Changing an antibody Fv against killer suppression protein HigA

The target, HigA from Verrucomicrobiaceae, possibly a single domain of it: MLVHFRNTKIEKEFSSEKELARAYGAEQGRILMRRVTELRAARCLAHLRLLPQLRAHELTGDRQGQISITVRHPHRLILLVAHEPEPHKADGGLDWEAVTEITIFEVVDYH

The starting Fv: VH: QVQLQESGPGLVKPSETLSLTCAVSGHPITGNYLWGWIRQPPGRGLEWIGSISVSGKTYTNPSLKSRATISVDTSKNQFSLKLNSVTAADTAVYYCARIRLDFGHVSYWGQGTLVTVSS VL: DIQLTQSPSFLSASVGDRVTIICRASQGGDSYHAWYQQKPGKAPKLLIYANNRLRSGVPSRFSGSGSGTEFTLTISSLQPEDFATYYCQQSDNGSLTFGQGTKVEIK

Modelled complex:
């Protein structure tokens, strides 16, 4: 997929494993680098379901419309769907097969 | 096809409250965006008034923070602006806007509605 | 409290000219920059977002560049339909700031 970043600070943090380690620590940095590689290699959002360790899913409440994937516990990597309009199925659900561009939004403690 | 449409009175008396509603069609109000108000006095530049998230968190221009209230109604797919104690300086075209939460740009503008403050 | 200053405020140019508009931020930051075109009586139209990304449907003669406190909109070969007012914009922690605008007239 095409991977975008929330802002220039996040883009710099994700520019190398060294910068990720500086921002998030060595272990989290390695995991985040792997996640970016997996996101870039995936054809669409639906392909992330072939990687069950990611536990990719849609968020609710204040984060409705956002996607969560697993990084180093207790943190999650939050993604936005970078399409306009967002691709929806006839039933109104997000069309994961049609999502080919995403934004890395933030790393959060979700618990 | 996302569309934003402003509605409200085009004429407001000084000291009264300016009240506008933006109807969003084509997609629901979601967490990938902020929903905002931007104004432009005749022949002048653009001024951001404020924005609201789907959860109701607001961001307001410090110069207008004491007078501006923004609200969202997700069940009606609408968001609103109230601007208290208006003067002639508040005469402007008012735009509602959908703003990307990640990149911070305005992805869609309403058509704009002229609000004149006159006695 | 970022202020954006555009230069020039007014520009007169011929069809085919290369046009450059500069936007300077009062402070450096991590935020992305955007550019809008506005014609009289119409809402602004997004041209460039995320510093240098062209919005779908915008002609390739438009480009954006810059970093830090200086950002540039370039029109590589000015066309008659490009006379308009151009605005730069930045967001910071949910707040939006616009430049004062640059009016472009065709000679």
């Amino acid at each position: 997929m095409l991977v975008h970043f929330r802002n220039t600070k996040i883009e710099k943090e994700f520019s190398s494993e060294k910068e990720l380690a500086r921002a998030y620590g060595a272990e989290q940095g390695r995991i985040l680098m792997r996640r970016v590689t997996e996101l870039r290699a995936a054809r669409c959002l639906a392909h992330l379901r072939l990687l069950p360790q990611l536990r990719a899913h849609e968020l609710t409440g204040d984060r409705q419309g956002q996607i969560s994937i697993t990084v180093r516990h207790p943190h999650r990597l939050i993604l936005l769907v970078a399409h306009e309009p967002e691709p929806h199925k006839a039933d109104g659900g997000l069309d994961w097969e049609a999502v080919t561009e995403i934004t890395i939004f933030e790393v959060v403690d979700y618990h | 096809q996302v569309q934003l449409q402003e509605s409200g009175p085009g004429l407001v008396k000084p000291s009264e409250t300016l009240s506008l509603t933006c109807a969003v069609s084509g997609h629901p109000i979601t967490g990938n965006y902020l929903w905002g108000w931007i104004r432009q006095p005749p022949g002048r530049g653009l001024e951001w008034i404020g924005s609201i998230s789907v959860s109701g968190k607001t961001y307001t221009n410090p110069s207008l923070k004491s007078r501006a209230t923004i609200s969202v109604d997700t069940s009606k797919n609408q968001f609103s602006l109230k601007l208290n104690s208006v003067t002639a300086a508040d005469t402007a075209v008012y735009y509602c806007a959908r703003i990307r939460l990640d990149f911070g740009h305005v992805s869609y503008w309403g058509q704009g509605t002229l609000v004149t403050v006159s006695s | 409290d970022i202020q954006l200053t555009q230069s020039p405020s007014f520009l007169s140019a011929s069809v085919g000219d290369r046009v450059t508009i500069i936007c300077r931020a009062s402070q450096g930051g991590d935020s992305y920059h955007a550019w809008y075109q506005q014609k009289p009586g119409k809402a602004p139209k997004l041209l460039i977002y995320a510093n240098n990304r062209l919005r779908s449907g915008v002609p390739s003669r438009f480009s954006g560049s810059g970093s830090g406190t200086e950002f540039t909109l370039t029109i590589s070969s000015l066309q008659p339909e490009d006379f308009a007012t151009y605005y730069c914009q930045q967001s910071d922690n949910g707040s939006l700031t616009f430049g004062q605008g640059t009016k472009v007239e065709i000679k």

The target site combines strand residues His4, Leu80, Val81, Thr103 and Phe105 with loops around Arg6, Asp62 to Gln66, and Ala82 to His88. Numbering is sequential along each chain, not by an antibody scheme. Binder residues are marked heavy-chain or light-chain, and unmarked residues are the target's. Nothing here has been made or tested; every structure and binding effect is computed. Each mutant is compared with the baseline, the best design so far.

The first mutant combines light-chain S31Y and Y32L. Light-chain Ser31 has no steady contact, while light-chain Tyr32 rests against Phe5 and hydrogen-bonds to its backbone. How would you characterise the impact on the bound state? Its predicted stability is about the same. Neither new side chain holds onto the target, which suggests that the tyrosine's contacts are dispensable here. The starting design remains the baseline.

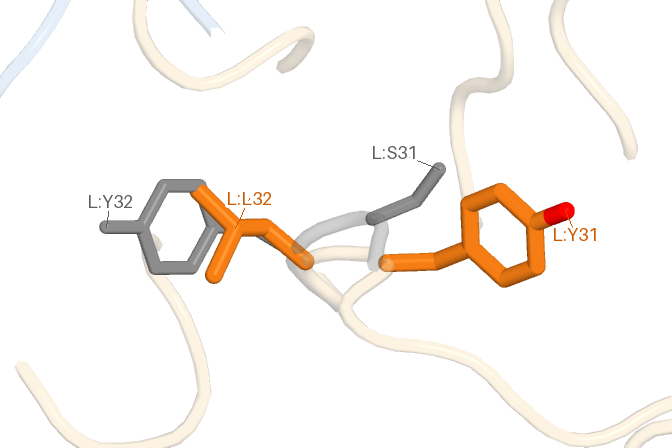
Light-chain S31Y and Y32L, with the old binder laid onto the new pose, old side chains gray and new ones orange; target residues, blue in other close-ups, are too distant to draw. The close-ups each come from a single predicted structure, whose polar contacts are dashed; a bond that most other predictions lack is treated as absent in the text.

Heavy-chain Y33F and D102R replace a tyrosine that grazes Glu86 and an aspartate that packs against Leu80 and Thr103, hydrogen-bonding to the latter. Would dropping this mutant mean missing a better binder? No, predicted binding declines sharply. The complex cannot be modelled with confidence, so there are no reliable contacts to explain the loss or implicate either change.

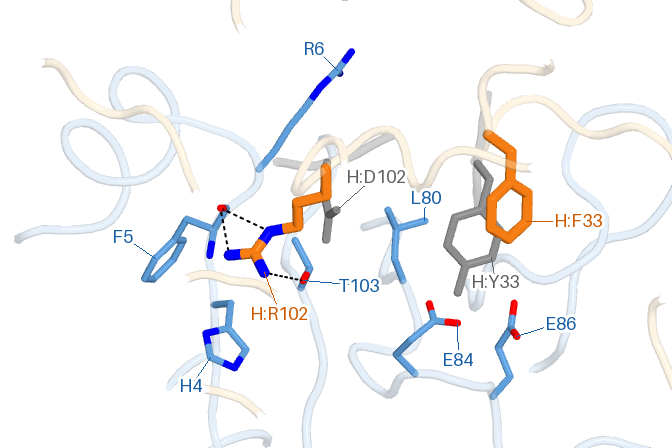
Heavy-chain Y33F and D102R, with target residues including Leu80, Glu86 and Thr103.

Heavy-chain Arg100 hydrogen-bonds to the backbone of Val81, and light-chain Tyr32 holds Phe5. Do heavy-chain R100L and light-chain Y32I make the binder stickier? No, it is predicted to be far less sticky. The leucine only brushes Glu84, and the isoleucine only brushes Arg6 and Asn7. Since losing the tyrosine was tolerated earlier, the likelier cause is the missing arginine, whose hydrogen bond leucine cannot supply.

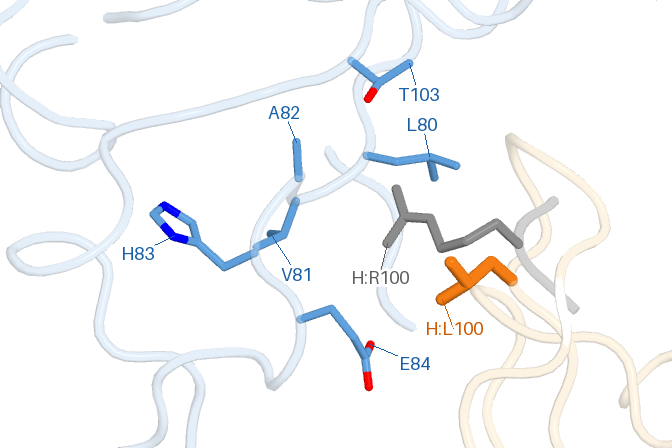
Heavy-chain R100L, with the target stretch from Leu80 to Glu84.

Heavy-chain T30N and V54L alter residues that only skim Gln64 and Asp62, respectively. What happens to the bound state? It is predicted to be stabilised. The asparagine still skims Gln64, but the leucine now packs against Asp62. Its longer reach plausibly closes a gap, although neither change is tried alone. Both are carried into the new baseline.

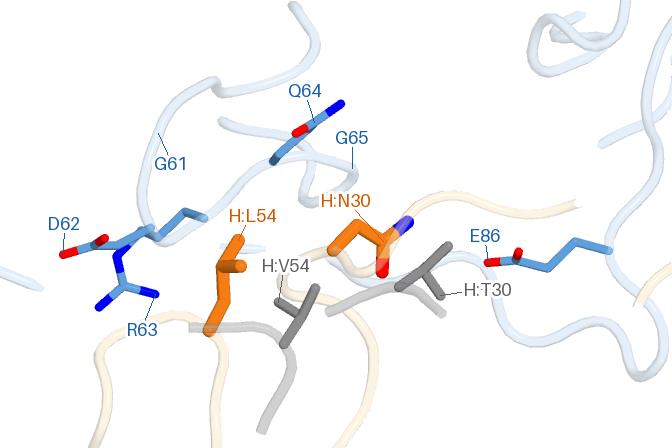
Heavy-chain T30N and V54L beside target Asp62 and Gln64.

In this baseline, light-chain Arg53 packs against His4 and hydrogen-bonds to it, while light-chain Arg55 grazes Glu84. Would leaving out light-chain R53F with R55Y cost us a better binder? No, it is expected to bind about the same. The phenylalanine lies against His4, the tyrosine lies against Glu84, and heavy-chain Arg100 gains a salt bridge to Glu84. These contacts may simply offset the lost hydrogen bond. The baseline stands.

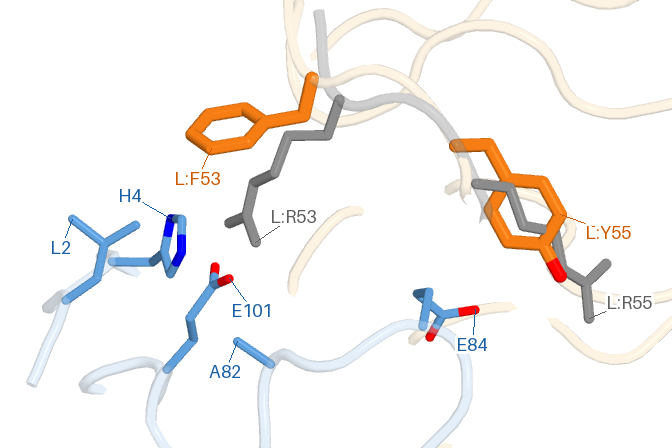
Light-chain R53F and R55Y, with target residues including His4 and Glu84.

Heavy-chain N30S and light-chain R55Y replace residues in faint contact with Gln64 and Glu84, respectively. Is this mutant stickier? No, it is about equally sticky in the prediction. Both contacts stay faint, and heavy-chain Leu101 picks up packing against Leu80. Neither changed position seems to bear much load, and neither change is kept.

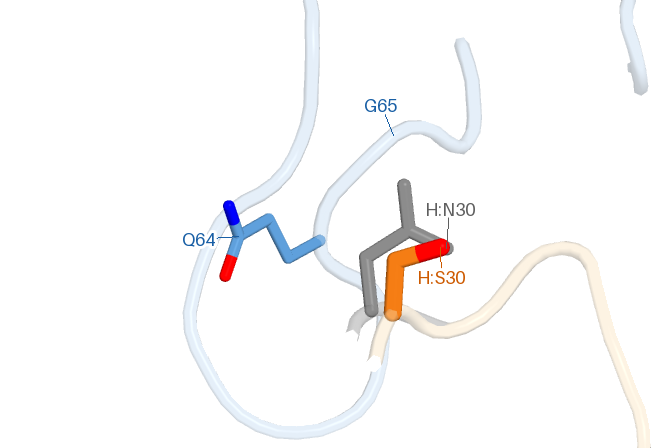
Heavy-chain N30S near target Gln64 and Gly65.

Heavy-chain Leu54 rests on Asp62, and heavy-chain Arg100 bonds to the Val81 backbone. How do heavy-chain L54N and R100F affect the bound state? It is predicted to be strongly destabilised. The asparagine keeps the packing and adds a hydrogen bond to the Asp62 backbone. The phenylalanine lies against Ala82 and His83 but cannot bond to Val81, and light-chain Asp30 loses its backbone bond to Thr8. Packing appears a poor substitute for the arginine's polar contact.

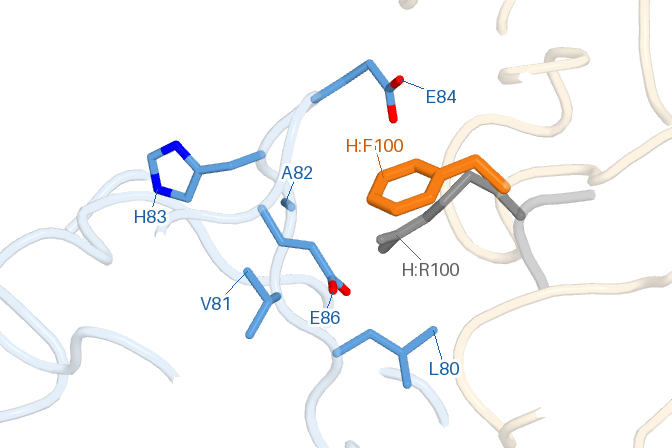
Heavy-chain R100F, with target residues including Val81, Ala82 and His83.

Heavy-chain L54I alters the residue on Asp62, while light-chain D30I replaces an aspartate that packs against Asn7 and Lys9 and hydrogen-bonds to Thr8. Would discarding this mutant mean missing a better binder? No, predicted binding is much the same. Heavy-chain Ile54 still covers Asp62, light-chain Ile30 merely grazes Thr8, and light-chain Arg53 lets go of His4. These light-chain contacts seem to contribute little. The baseline is retained.

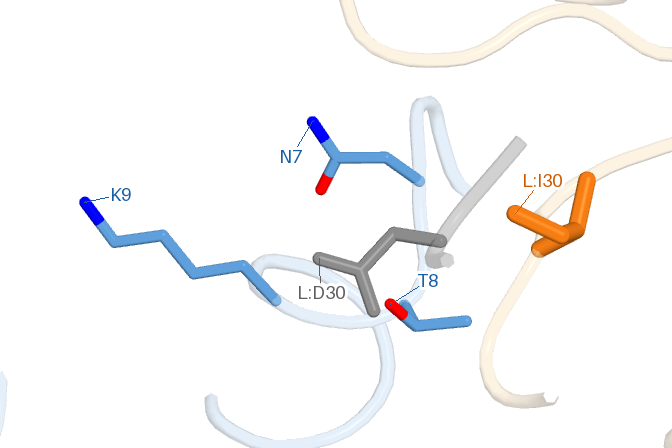
Light-chain D30I beside target Asn7, Thr8 and Lys9.

Light-chain D30L and R53Y replace the aspartate at Asn7 to Lys9 and the arginine at His4. Do they make the binder stickier? No, modelled binding holds roughly level. The leucine keeps a backbone bond to Thr8 and packs against Thr8 and Glu11. The tyrosine packs against His4 and Glu101, hydrogen-bonding to the latter. This looks like an even trade of contacts, and the baseline stays.

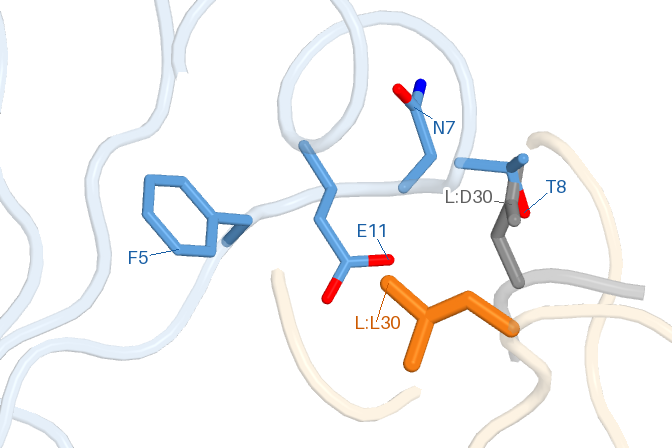
Light-chain D30L, with the old binder laid onto the new pose, near target Thr8 and Glu11.

Heavy-chain Gly31 bonds through its backbone to Gln64 and Gln66, and heavy-chain Asp102 sits against Leu80 and Thr103. What is the impact of heavy-chain G31Q and D102M on the bound state? A large destabilisation is predicted. The methionine packs against Leu80, Ala82 and Thr103 without the old hydrogen bond. The glutamine touches Arg63 in place of glycine's partners, and heavy-chain Asn32 trades Gly65 and Glu86 for Gln64 and Gln66. A side chain replacing glycine may disturb this close loop fit, though the methionine could contribute.

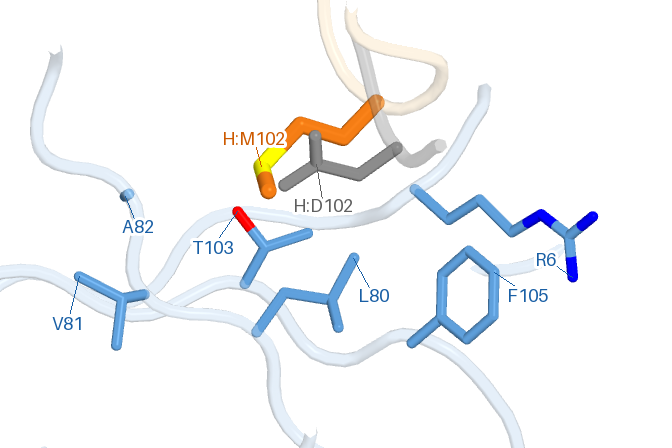
Heavy-chain D102M, with target residues including Leu80, Ala82 and Thr103.

Heavy-chain L54I and R100E change the residues that meet Asp62 and the Val81 backbone. Would setting this mutant aside lose a better binder? No, predicted binding falls steeply, and no trustworthy pose emerges. The isoleucine was tolerated earlier, so suspicion falls on the glutamate. It cannot donate the arginine's hydrogen bond and would bring negative charge toward Glu84 and Glu86.

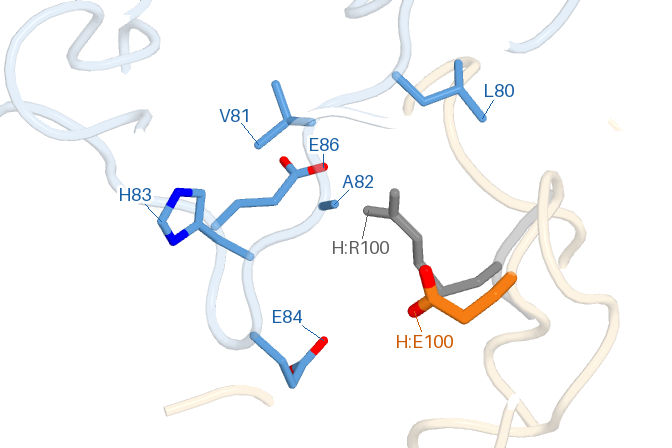
Heavy-chain R100E, with target residues including Val81, Glu84 and Glu86.

In the baseline, heavy-chain Tyr33 packs against Glu86, near the bond from heavy-chain Arg100 to Val81. Do heavy-chain Y33M and R100I give a stickier binder? No, the prediction is far less sticky. The methionine hardly reaches Glu86, and the isoleucine hardly reaches Glu84. A new salt bridge from heavy-chain Arg98 to Glu86 comes with lost contacts at Asp62 and Gln66. Every mutant lacking heavy-chain Arg100 has fared badly, pointing to that loss as the shared cause.

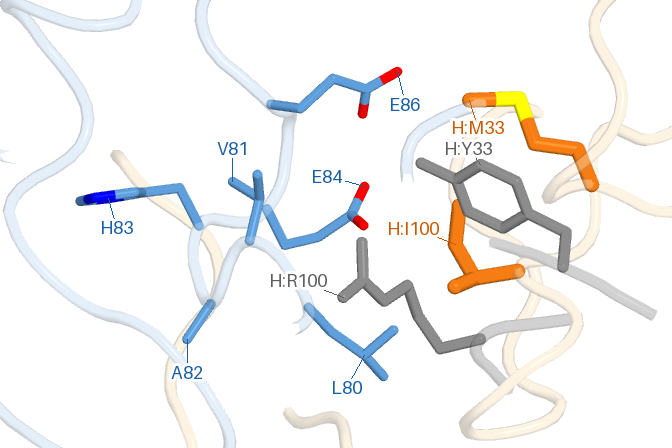
Heavy-chain Y33M and R100I, with target residues including Val81, Glu84 and Glu86.

Heavy-chain Asn30 brushes Gln64, and heavy-chain Ser55 rests against Asp62. How would you describe the bound state after heavy-chain N30S and S55A? It is computed to be essentially unaltered. Both replacements keep the same contacts, suggesting that the original serine's hydroxyl adds little at Asp62. The baseline carries on.

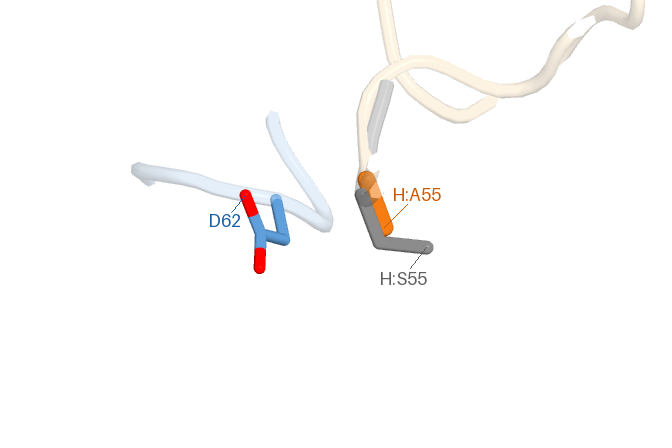
Heavy-chain S55A beside target Asp62.

Heavy-chain Y33K and light-chain R55T replace the tyrosine on Glu86 and the arginine grazing Glu84. Would dropping this pair mean missing a better binder? No, expected binding is about the same. The lysine forms a salt bridge with Glu86, and heavy-chain Arg100 adds bonds to Glu84 and the His83 backbone. The threonine has no steady contact, and light-chain Arg53 loses its hydrogen bond to His4. Exposed salt bridges often gain little over contact with water, which may apply here. Neither change is adopted.

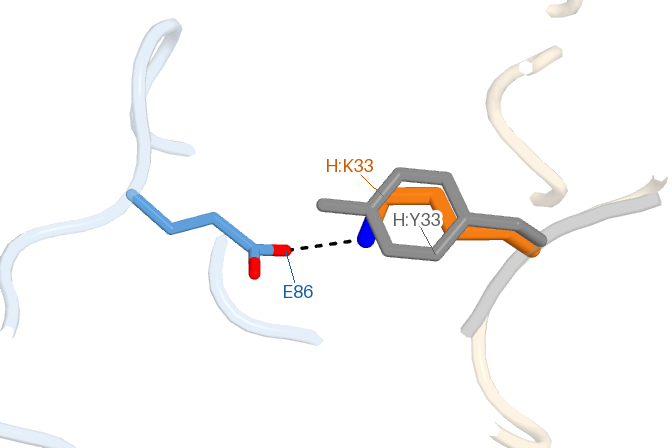
Heavy-chain Y33K beside target Glu86.

Heavy-chain Asn32 packs against Gly65 and hydrogen-bonds to its backbone and to Glu86, while light-chain Arg53 bonds to His4. Do heavy-chain N32A and light-chain R53L make the binder stickier? Yes, it is predicted to be stickier. The alanine stays against Gly65 and forms a backbone-to-backbone bond with Gln64, while the leucine only grazes His4. A smaller side chain may let the loops fit more snugly, but the contacts do not clearly explain the gain. Both changes join the baseline.

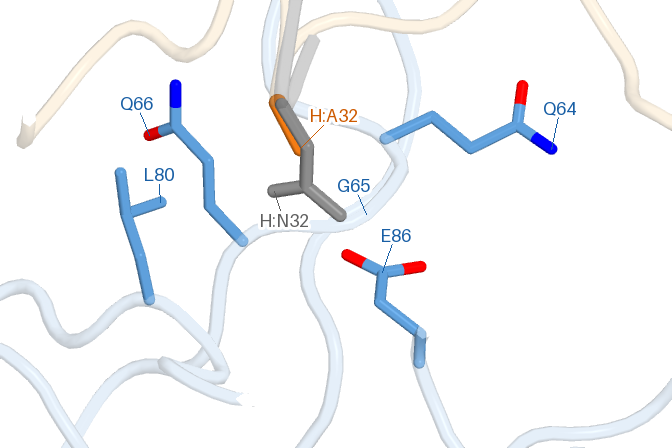
Heavy-chain N32A, with target residues including Gln64, Gly65 and Glu86.

Heavy-chain S55N and D102K replace the serine against Asp62 and the aspartate that packs against Leu80 and bonds to Thr103. How does the bound state respond? It is stabilised in the prediction, and the pose shifts. The asparagine hydrogen-bonds to Asp62, and the lysine packs against Leu80 and Phe105. Heavy-chain Arg100 gains a bond to the His83 backbone, while heavy-chain Gly31 releases Gln66 and rearranges its bond to Gln64. Lysine's long carbon chain may suit this hydrophobic patch, but the earlier arginine and methionine mutants suggest that length or charge alone is no guarantee. Both changes are carried forward.

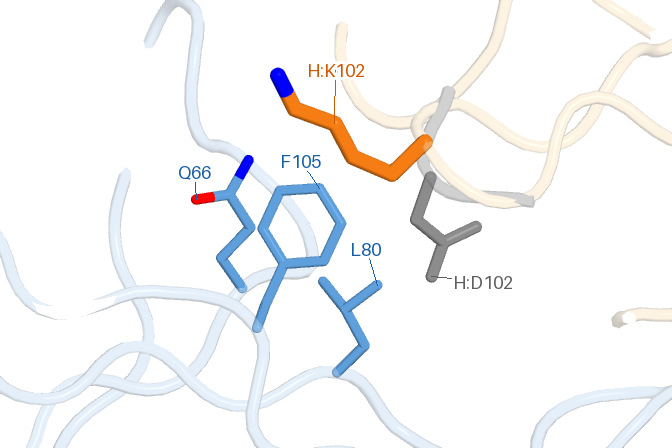
Heavy-chain D102K, with the old binder laid onto the new pose, near target Gln66, Leu80 and Phe105.

Heavy-chain Gly31 now bonds through its backbone to Gln64, and light-chain Leu53 packs against His4. Would passing over heavy-chain G31D with light-chain L53D mean missing a better binder? No, predicted binding is far weaker. The pose shifts, putting heavy-chain Asp31 against Phe105 and leaving light-chain Asp53 without a steady partner. Heavy-chain Asn55 loses Asp62, and heavy-chain Lys102 loses Leu80. Replacing the glycine may again upset the loop fit, although either aspartate could be responsible.

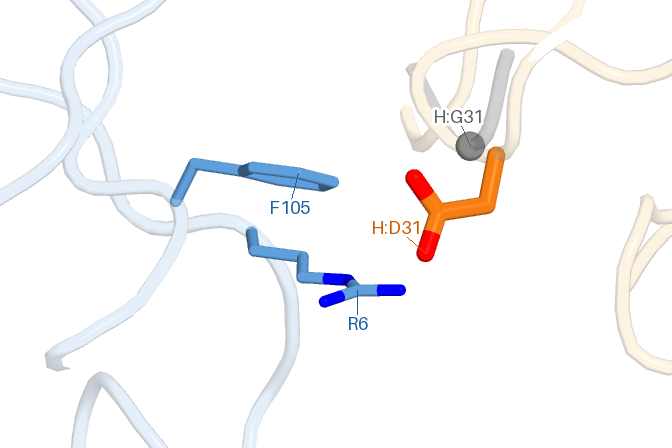
Heavy-chain G31D, with the old binder laid onto the new pose, near target Arg6 and Phe105.

The best design carries heavy-chain T30N, N32A, V54L, S55N and D102K with light-chain R53L. It is predicted to bind far better than the start, with a confidently modelled interface.

Its sequence: VH: QVQLQESGPGLVKPSETLSLTCAVSGHPINGAYLWGWIRQPPGRGLEWIGSISLNGKTYTNPSLKSRATISVDTSKNQFSLKLNSVTAADTAVYYCARIRLKFGHVSYWGQGTLVTVSS VL: DIQLTQSPSFLSASVGDRVTIICRASQGGDSYHAWYQQKPGKAPKLLIYANNLLRSGVPSRFSGSGSGTEFTLTISSLQPEDFATYYCQQSDNGSLTFGQGTKVEIK

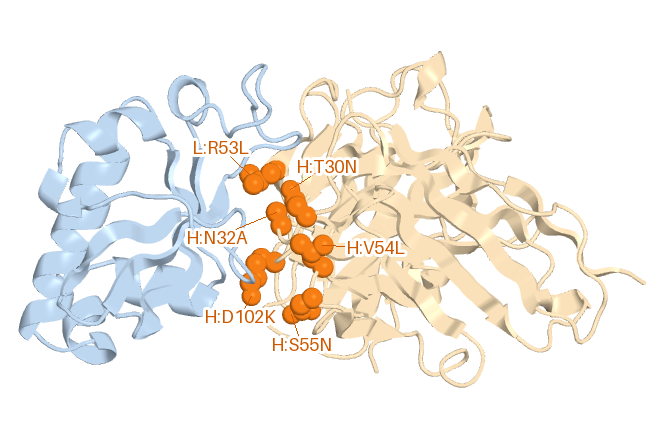
The final complex, with the target pale blue, the binder pale orange and the changed side chains as orange spheres.

The predictions most consistently favour arginine at heavy-chain 100, which in the final model bonds to the Val81 and His83 backbones and forms salt bridges with Glu84 and Glu86. Heavy-chain Tyr33 and His105 and light-chain Tyr49 and Ser56 add hydrogen bonds to the same acidic loop. Against Asp62 to Gln66, the predictions favour small residues at heavy-chain 31 and 32, glycine and alanine, with leucine at heavy-chain 54 and a hydrogen-bonding asparagine at heavy-chain 55. Heavy-chain Lys102 and Phe103 cover the hydrophobic patch around Leu80. Heavy-chain 30 and light-chain 30 and 55 appear tolerant, and light-chain 53 accepts leucine or an aromatic ring near His4.

The predictions argue against hydrophobic or acidic residues at heavy-chain 100 and against replacing heavy-chain Gly31. More tentatively, they disfavour arginine or methionine at heavy-chain 102 and aspartate at light-chain 53. Because every change came paired with another, these preferences remain inferences.